Engineer: The target is an ester cyclase from the Terrabacteria group: MNLDYRVLAERWMRRVDEVGLLAAVDEIAAPSILVQTGMGPQDIMALRARFSEMAVAFPDSTVTLEDVMVDGPKVALVLDWQGTHLGPLRGFPPTGRAVKFDVVIMLQMNGFLVQRAGFYAEPFVAPVQLGIIPPFSETSHRGLA

The starting minibinder is: SIIKERKIKAKLSKEEYLKYTNEKIEKLENSDDDDDDNKEEIKELKQLIEFVKIMYDFFYMGDDDWDN

A model of the two together, with the target as the first chain:
Amino acid sequence: MNLDYRVLAERWMRRVDEVGLLAAVDEIAAPSILVQTGMGPQDIMALRARFSEMAVAFPDSTVTLEDVMVDGPKVALVLDWQGTHLGPLRGFPPTGRAVKFDVVIMLQMNGFLVQRAGFYAEPFVAPVQLGIIPPFSETSHRGLA
Amino acid sequence: SIIKERKIKAKLSKEEYLKYTNEKIEKLENSDDDDDDNKEEIKELKQLIEFVKIMYDFFYMGDDDWDN
């Protein structure tokens, strides 16, 4: 059987819409999945905790698959993520502001299951949109006056 | 590679925010002015440093040598 990871990625995105992100992750994650983080590799519990925090802060969030790049068992998903800040976020009360940013997810596949995942986004696009972090700008920040 | 570019960009923007903010604090602390406005601004800048760290941790997960 030939595995077509583009078809699988598109199928997975439909599952996210149908059953939600957490349930969809459970369908495709290998039992020993490793999630790459700034604190090193973590297990599926760390991933679920982060997605749960996202769902609390942005209960209406949606993702759109913009592109899939496949190289053997390595898959990159280019996603457009959107949501409204309607719940608490790490102690910040909801702002009611809309948020939109790109995410790249790297996947290492083992058959139909994800063995390893990494998430890459520009970290301050959303915080600036929320008004929690001021825009980084040469004139704004260098204006020490 | 798009992954490498995003890793570099994320690190540079965090480092740039922290560097700029700390330099501004240092300037205010080294001022000969014992102004209450300077003390309040230093407090706000220190809070901003904490917000930067929290937001980076929340929105950025990939900080590993995936492609090595």

Analyst: None of these binders has been made or tested; all structures and binding effects are predictions.

Engineer: With E16R and T21F in the binder's first helix, is binding tightened or loosened?

Analyst: Tightened, by the look of the prediction. Glu16 only rests against target Phe136, whereas arginine, a hydrogen-bond donor, also bonds to its backbone and to target Thr139. Thr21 has no steady partner, but the larger Phe21 reaches the target's hydrophobic Ile133 and Pro134. Either change could be responsible, and both enter the incumbent, our best design so far.

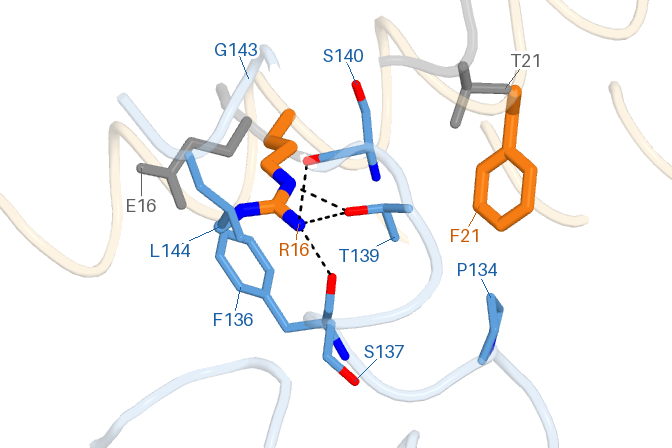
E16R and T21F near target Pro134, Phe136 and Thr139, with old side chains gray, new ones orange and target residues blue. The close-ups each come from a single predicted structure, whose polar contacts are dashed; the text goes by what most predictions agree on, which may be fewer bonds.

Engineer: Would a variant with K9R, Y60Q and D67L bind better or worse than the incumbent?

Analyst: Neither; it is predicted to be about the same. Binder position 9 loses its salt bridge to target Glu122, but binder Arg6 forms one, perhaps compensating. In the second helix, Gln60 lacks Tyr60's backbone bond to target Gly38, while Leu67 in the tail finds target Met106. The incumbent stays.

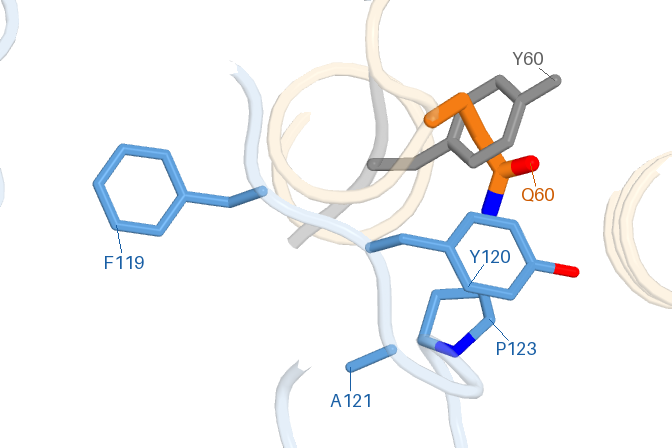
Y60Q beside target Phe119, Tyr120, Ala121 and Pro123.

Engineer: Do K14Y and R16L reduce affinity?

Analyst: Yes, computed affinity decreases. Tyr14 lies against target Phe124, as the lysine does. Leu16 still touches target Phe136, but its hydrocarbon side chain cannot make arginine's hydrogen bonds, which may contribute to the loss.

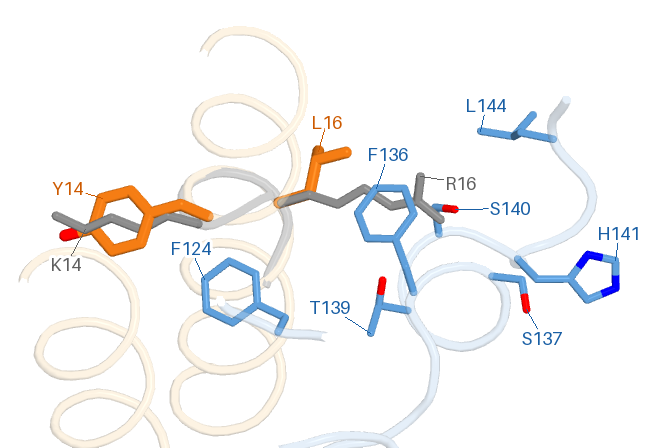
R16L and K14Y near target Phe124, Phe136 and Thr139.

Engineer: Say we engineer in R16W, Y17F, D57H and G62A. Gain, loss or no real change?

Analyst: A large predicted loss, with no reliable placement on the target. In the incumbent, Arg16 and Tyr17 hydrogen-bond to the backbone of the target's Pro134–Phe136 stretch, and Phe17 would lack the hydroxyl for that. Asp57 touches target Met39, and Gly62 skims target Thr37 and Gly38. No single change can be blamed.

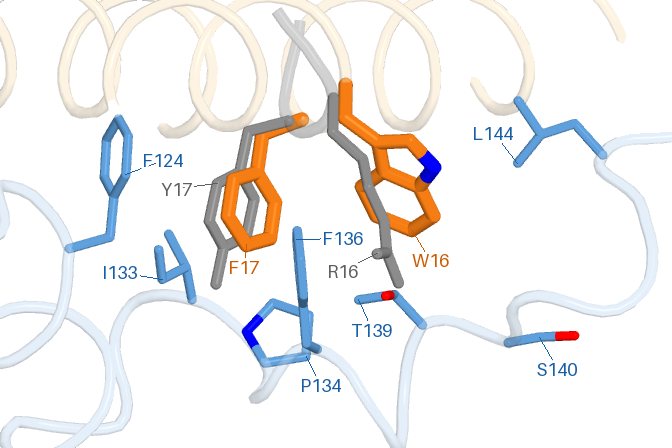
Y17F and R16W near target Phe124, Ile133, Pro134 and Phe136.

Engineer: Do R16Q, Y20K, F51A and F59K weaken the binder's hold?

Analyst: Yes, the modelled hold is greatly reduced, and no trustworthy complex emerges. The incumbent's Phe59 nestles among target Met54, Phe101, Ala121 and Pro123, where a lysine's charge would probably be costly. The variant also replaces Arg16 and the rings facing target Pro134 (Tyr20) and Phe92 (Phe51), so the cause is unresolved.

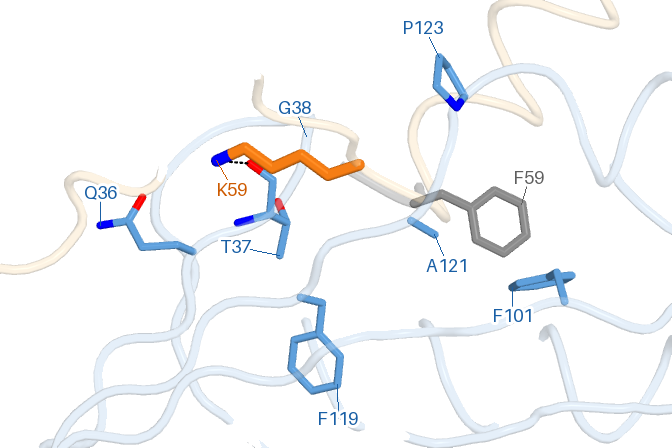
F59K near target Phe101, Phe119, Ala121 and Pro123.

Engineer: Tell me plainly whether I3V with S13D helps or harms binding.

Analyst: Neither, really, as predicted. The shorter Val3 lets go of target Val104 but keeps Met106 and Tyr120. Asp13 meets target Phe124 and Phe136 just as serine does. Neither change is kept.

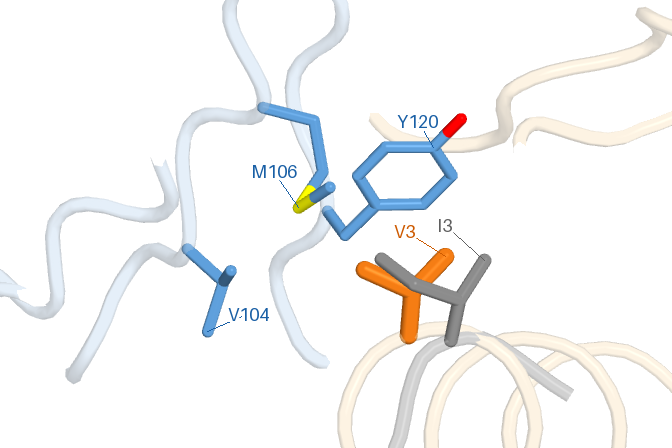
I3V beside target Val104, Met106 and Tyr120.

Engineer: With L48I, D64F and N68H, is binding tighter or looser?

Analyst: Seemingly neither, in the model. Binder position 48 trades target Ile132 for Phe92. In the tail, Asp64 touches only target Gln36, while Phe64 also covers Met106 and Arg116 through Gly118; His68 adds a backbone bond to that arginine. The extra contact brings no net benefit, so the incumbent stands.

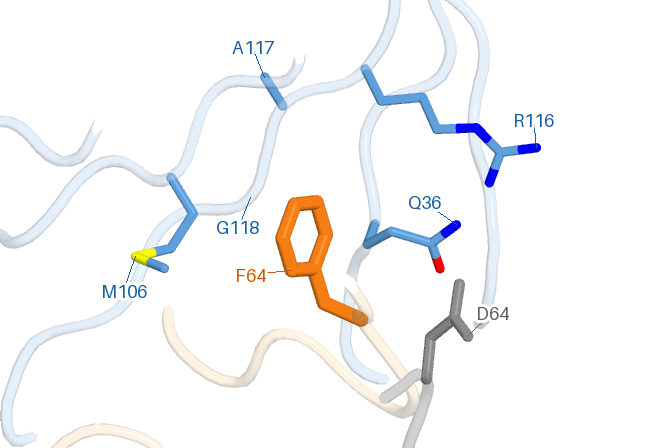
D64F against target Gln36, Met106 and Arg116 through Gly118.

Engineer: Would K14R, Y17E, Y20W and F59L bind better or worse?

Analyst: Far worse by prediction, with no dependable binding arrangement. The incumbent's Tyr17 lies among target Phe124, Ile133 and Phe136, a greasy setting for glutamate, and Leu59 would fill less of Phe59's pocket. Both are plausible causes, though the bulkier side chains at 14 and 20, facing target Phe124 and Pro134, could contribute.

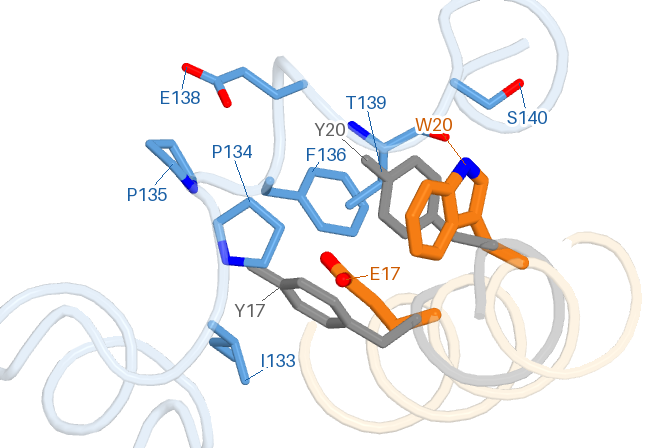
Y17E and Y20W, with the variant laid onto the earlier design's pose, near target Ile133, Pro134 and Phe136.

Engineer: Do R16E and D57A lower affinity?

Analyst: Yes, predicted affinity falls. Returning to Glu16 preserves contact with target Phe136 but sacrifices the hydrogen bonds there and to Thr139. Ala57 swaps aspartate's contact with target Met39 for a backbone bond to Gly38. Either could matter.

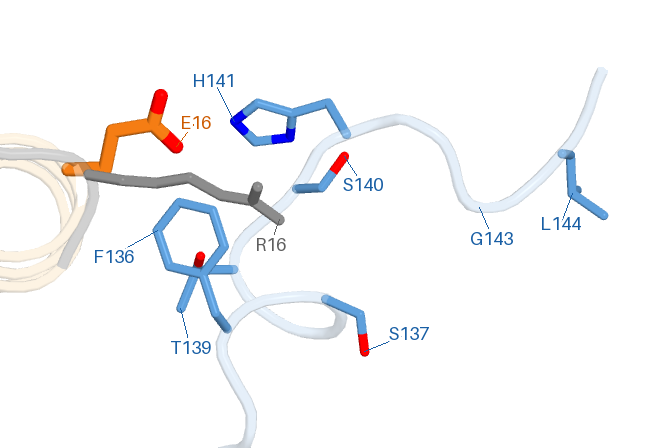
R16E beside target Phe136 and Thr139.

Engineer: Suppose we introduce R16Y and Y60L. Gain, loss or no real change?

Analyst: A computed loss. Tyr16 keeps only the contact with target Phe136, and binder Tyr17 and Tyr20 slip away from target Thr139. Leu60 retains the backbone bond to target Gly38, so the visible damage lies mainly around position 16, though that doesn't clear leucine.

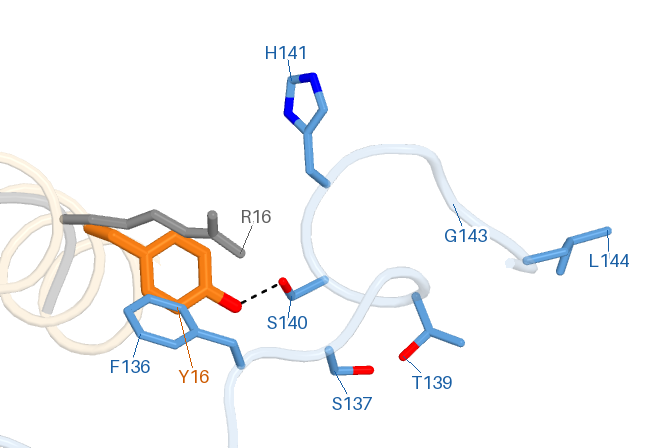
R16Y near target Phe136, Thr139 and Ser140.

Engineer: Do I3V, Y20I, K24R and D65G loosen the hold?

Analyst: No, the predicted hold becomes firmer, and this becomes the incumbent. Ile20 lies against target Phe136 and Thr139, where tyrosine meets Pro134 and Thr139, and binder Phe21 now reaches Thr139 too. Val3 again gives up target Val104; Arg24 and Gly65 have no steady partners. Closer hydrophobic packing might explain it, but no change is isolated. Arg16 loses its hydrogen bonds here, so those appear dispensable.

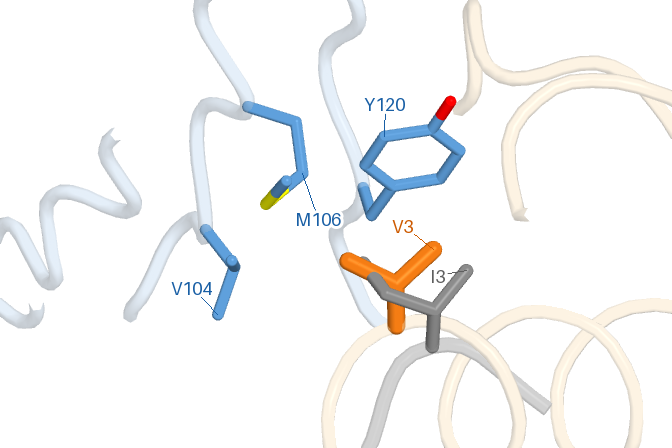
I3V near target Val104, Met106 and Tyr120.

Engineer: Plainly, do I2V, R6K, Y56L and D63Q help or harm?

Analyst: They harm predicted binding severely, leaving its geometry uncertain. The incumbent's Arg6 pairs with target Asp102 and bonds to Tyr120's backbone, which lysine may not manage together. Ile2 covers target Met69 and Val104, Tyr56 covers Pro123 and Phe124, and both shrink here. Asp63's contacts with target Gln36 and Thr37 are also at stake.

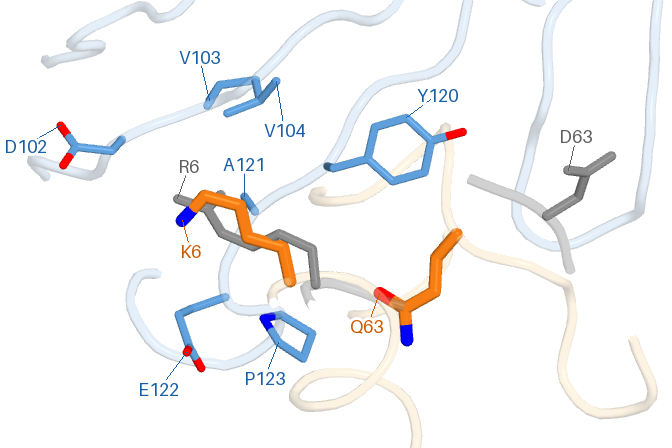
R6K and D63Q, with target Asp102, Val104, Tyr120 and Glu122.

Engineer: With E44F, L45N, L48V and M61F, does binding tighten or loosen?

Analyst: It loosens in the prediction. Phe61 keeps methionine's contacts with target Arg50 and Phe119 and adds others, including Val35 and Leu47. Asn45 loses target Leu144, Val48 only grazes target Ile133, and position 44 stays out of contact. These contacts don't clearly explain the decline.

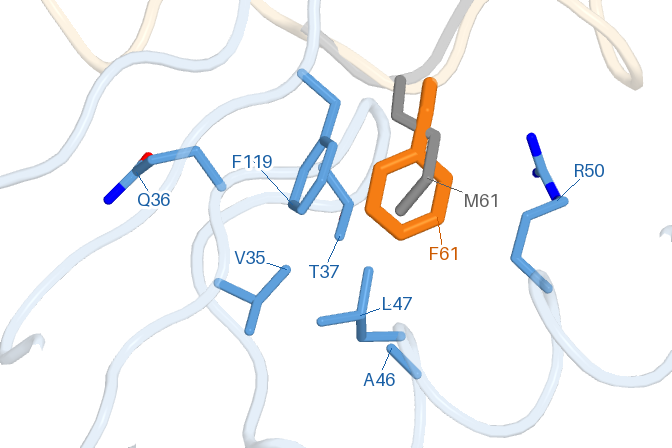
M61F among target Val35, Leu47, Arg50 and Phe119.

Engineer: Would S13D, L45N and D57E bind better or worse than the incumbent?

Analyst: About the same, by prediction. Asp57 forms a salt bridge with target Arg90; the longer glutamate bridges to Arg50 as well. Asp13 preserves serine's contacts, while Asn45 again loses target Leu144. A gain and a loss may cancel, and nothing carries forward.

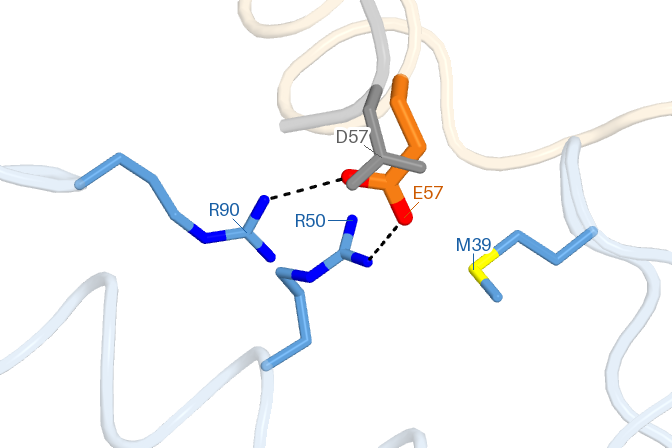
D57E with target Met39, Arg50 and Arg90.

Engineer: Do E44R, F51P and F58L reduce affinity?

Analyst: Yes, modelled affinity drops. Pro51 keeps target Phe92 but loses Ile132, and proline tends to distort helices. Leu58 retains most of the ring's partners except target Glu53, while binder Asp57's bridge to target Arg90 disappears. Arg44 makes no steady contact, so I suspect the other changes.

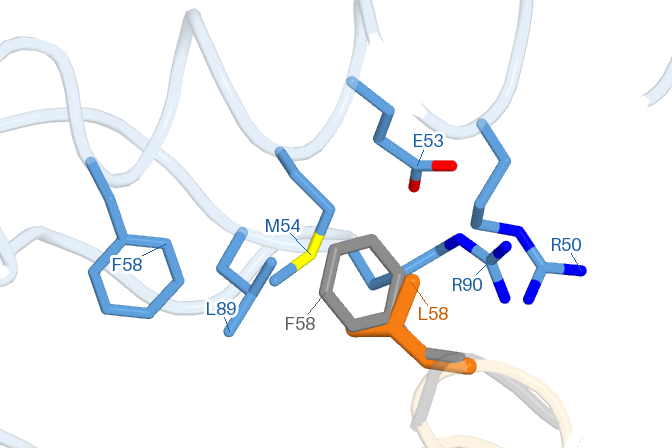
F58L among target Arg50, Glu53, Met54, Leu89 and Arg90.

Engineer: Say we make K27E and Y56H. Gain, loss or no real change?

Analyst: A large predicted loss. Tyr56 spans target Pro123 and Phe124; the smaller, more polar histidine reaches only Pro123. Neighbouring binder Asp57 also loses its bonds to target Arg50 and Arg90. Position 27 has no steady partner either way, making Y56H the likelier cause, although the charge reversal could act indirectly.

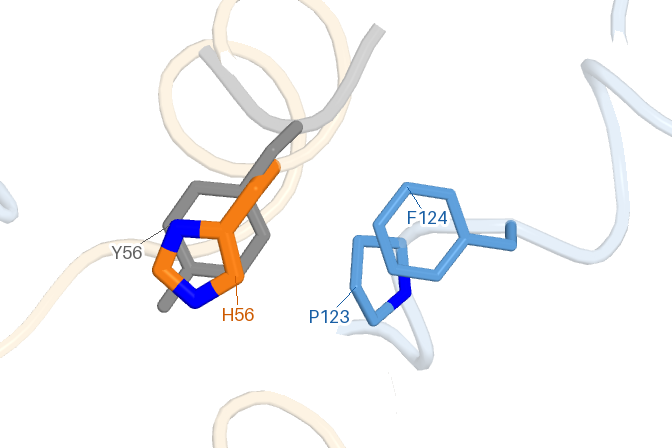
Y56H beside target Pro123 and Phe124.

Engineer: Do L12Q, D57E and W66G weaken the hold?

Analyst: No, the computed hold is firmer, giving a new incumbent. Glu57 again pairs with both target Arg50 and Arg90. Gly66 abandons tryptophan's broad contact around target Gln36, Met106 and Arg116, while binder Asp63 gains a hydrogen bond to target Tyr120. Position 12 stays off the interface. D57E also appears in a neutral variant, so it cannot simply take the credit.

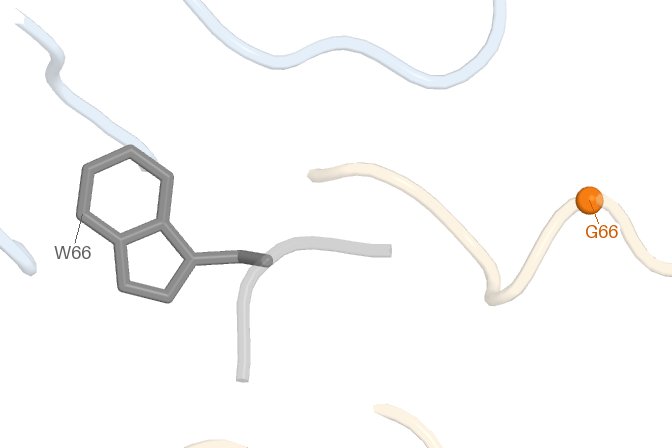
W66G, with the old binder laid onto the new pose and no target residue close enough to draw.

Engineer: Tell me plainly whether R16D and Y60L help or harm.

Analyst: They do great harm, according to the prediction. Yet Asp16 still touches target Phe136, and Leu60 keeps tyrosine's partners, target Tyr120 and Pro123. Further away, binder Ile2 and Arg6 lose target Val104. The local contacts don't account for so large a drop.

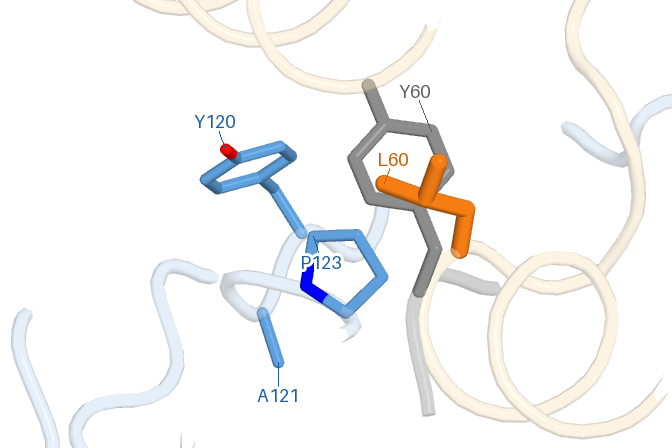
Y60L beside target Tyr120, Ala121 and Pro123.

Engineer: With S13D, E29K and F51S, is binding tightened or loosened?

Analyst: Seemingly neither, as modelled. Asp13 keeps serine's partners, and position 29 has none that persist. Ser51 loses target Ile132 but retains Phe92, which binder Ile54 now also touches, perhaps making up for the missing ring. The incumbent stays.

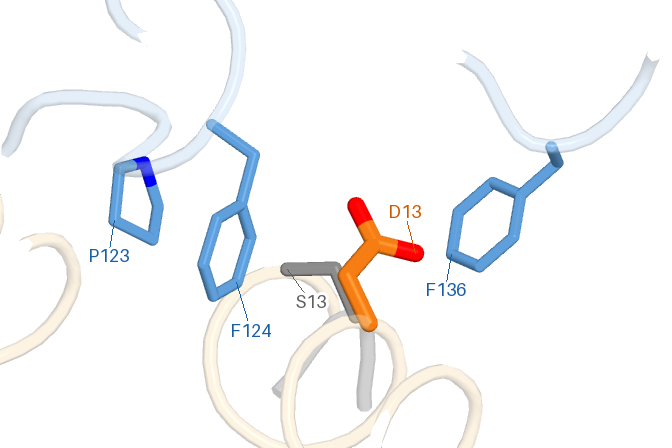
S13D near target Pro123, Phe124 and Phe136.

Engineer: Which design is best overall?

Analyst: The one carrying I3V, L12Q, E16R, Y20I, T21F, K24R, D57E, D65G and W66G. It is predicted to bind far better than the start, with a confidently modelled interface: SIVKERKIKAKQSKERYLKIFNERIEKLENSDDDDDDNKEEIKELKQLIEFVKIMYEFFYMGDDGGDN

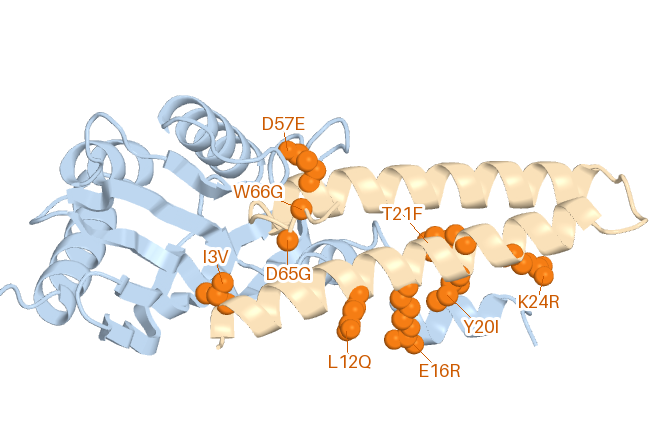
The whole final complex, target pale blue and binder pale orange, with side chains that differ from the start as orange spheres.

Engineer: What does this target want from a binder?

Analyst: The predictions favor broad hydrophobic contact edged with polar bonds, though every variant combines changes, so individual preferences are inferred. On the first helix, they favor Tyr17, Ile20 and Phe21 against the target's Ile133–Thr139 stretch, small aliphatic residues at 2 and 3 near target Val104 and Met106, and Arg6 beside target Tyr120. Every variant replacing Arg16 fares worse, though its hydrogen bonds alone don't explain why.

On the second helix, they favor aromatics: Tyr56 over target Pro123 and Phe124, Phe58 by target Met54 and Leu89, and Phe59 by target Phe101 and Pro127. An acid at 57, here glutamate, complements target Arg50 and Arg90. Position 13 tolerates aspartate and 51 tolerates serine, while bulk in the tail appears unnecessary. The predictions argue against charges at 17 or 59, smaller side chains at 56, leucine at 60 and proline within the second helix.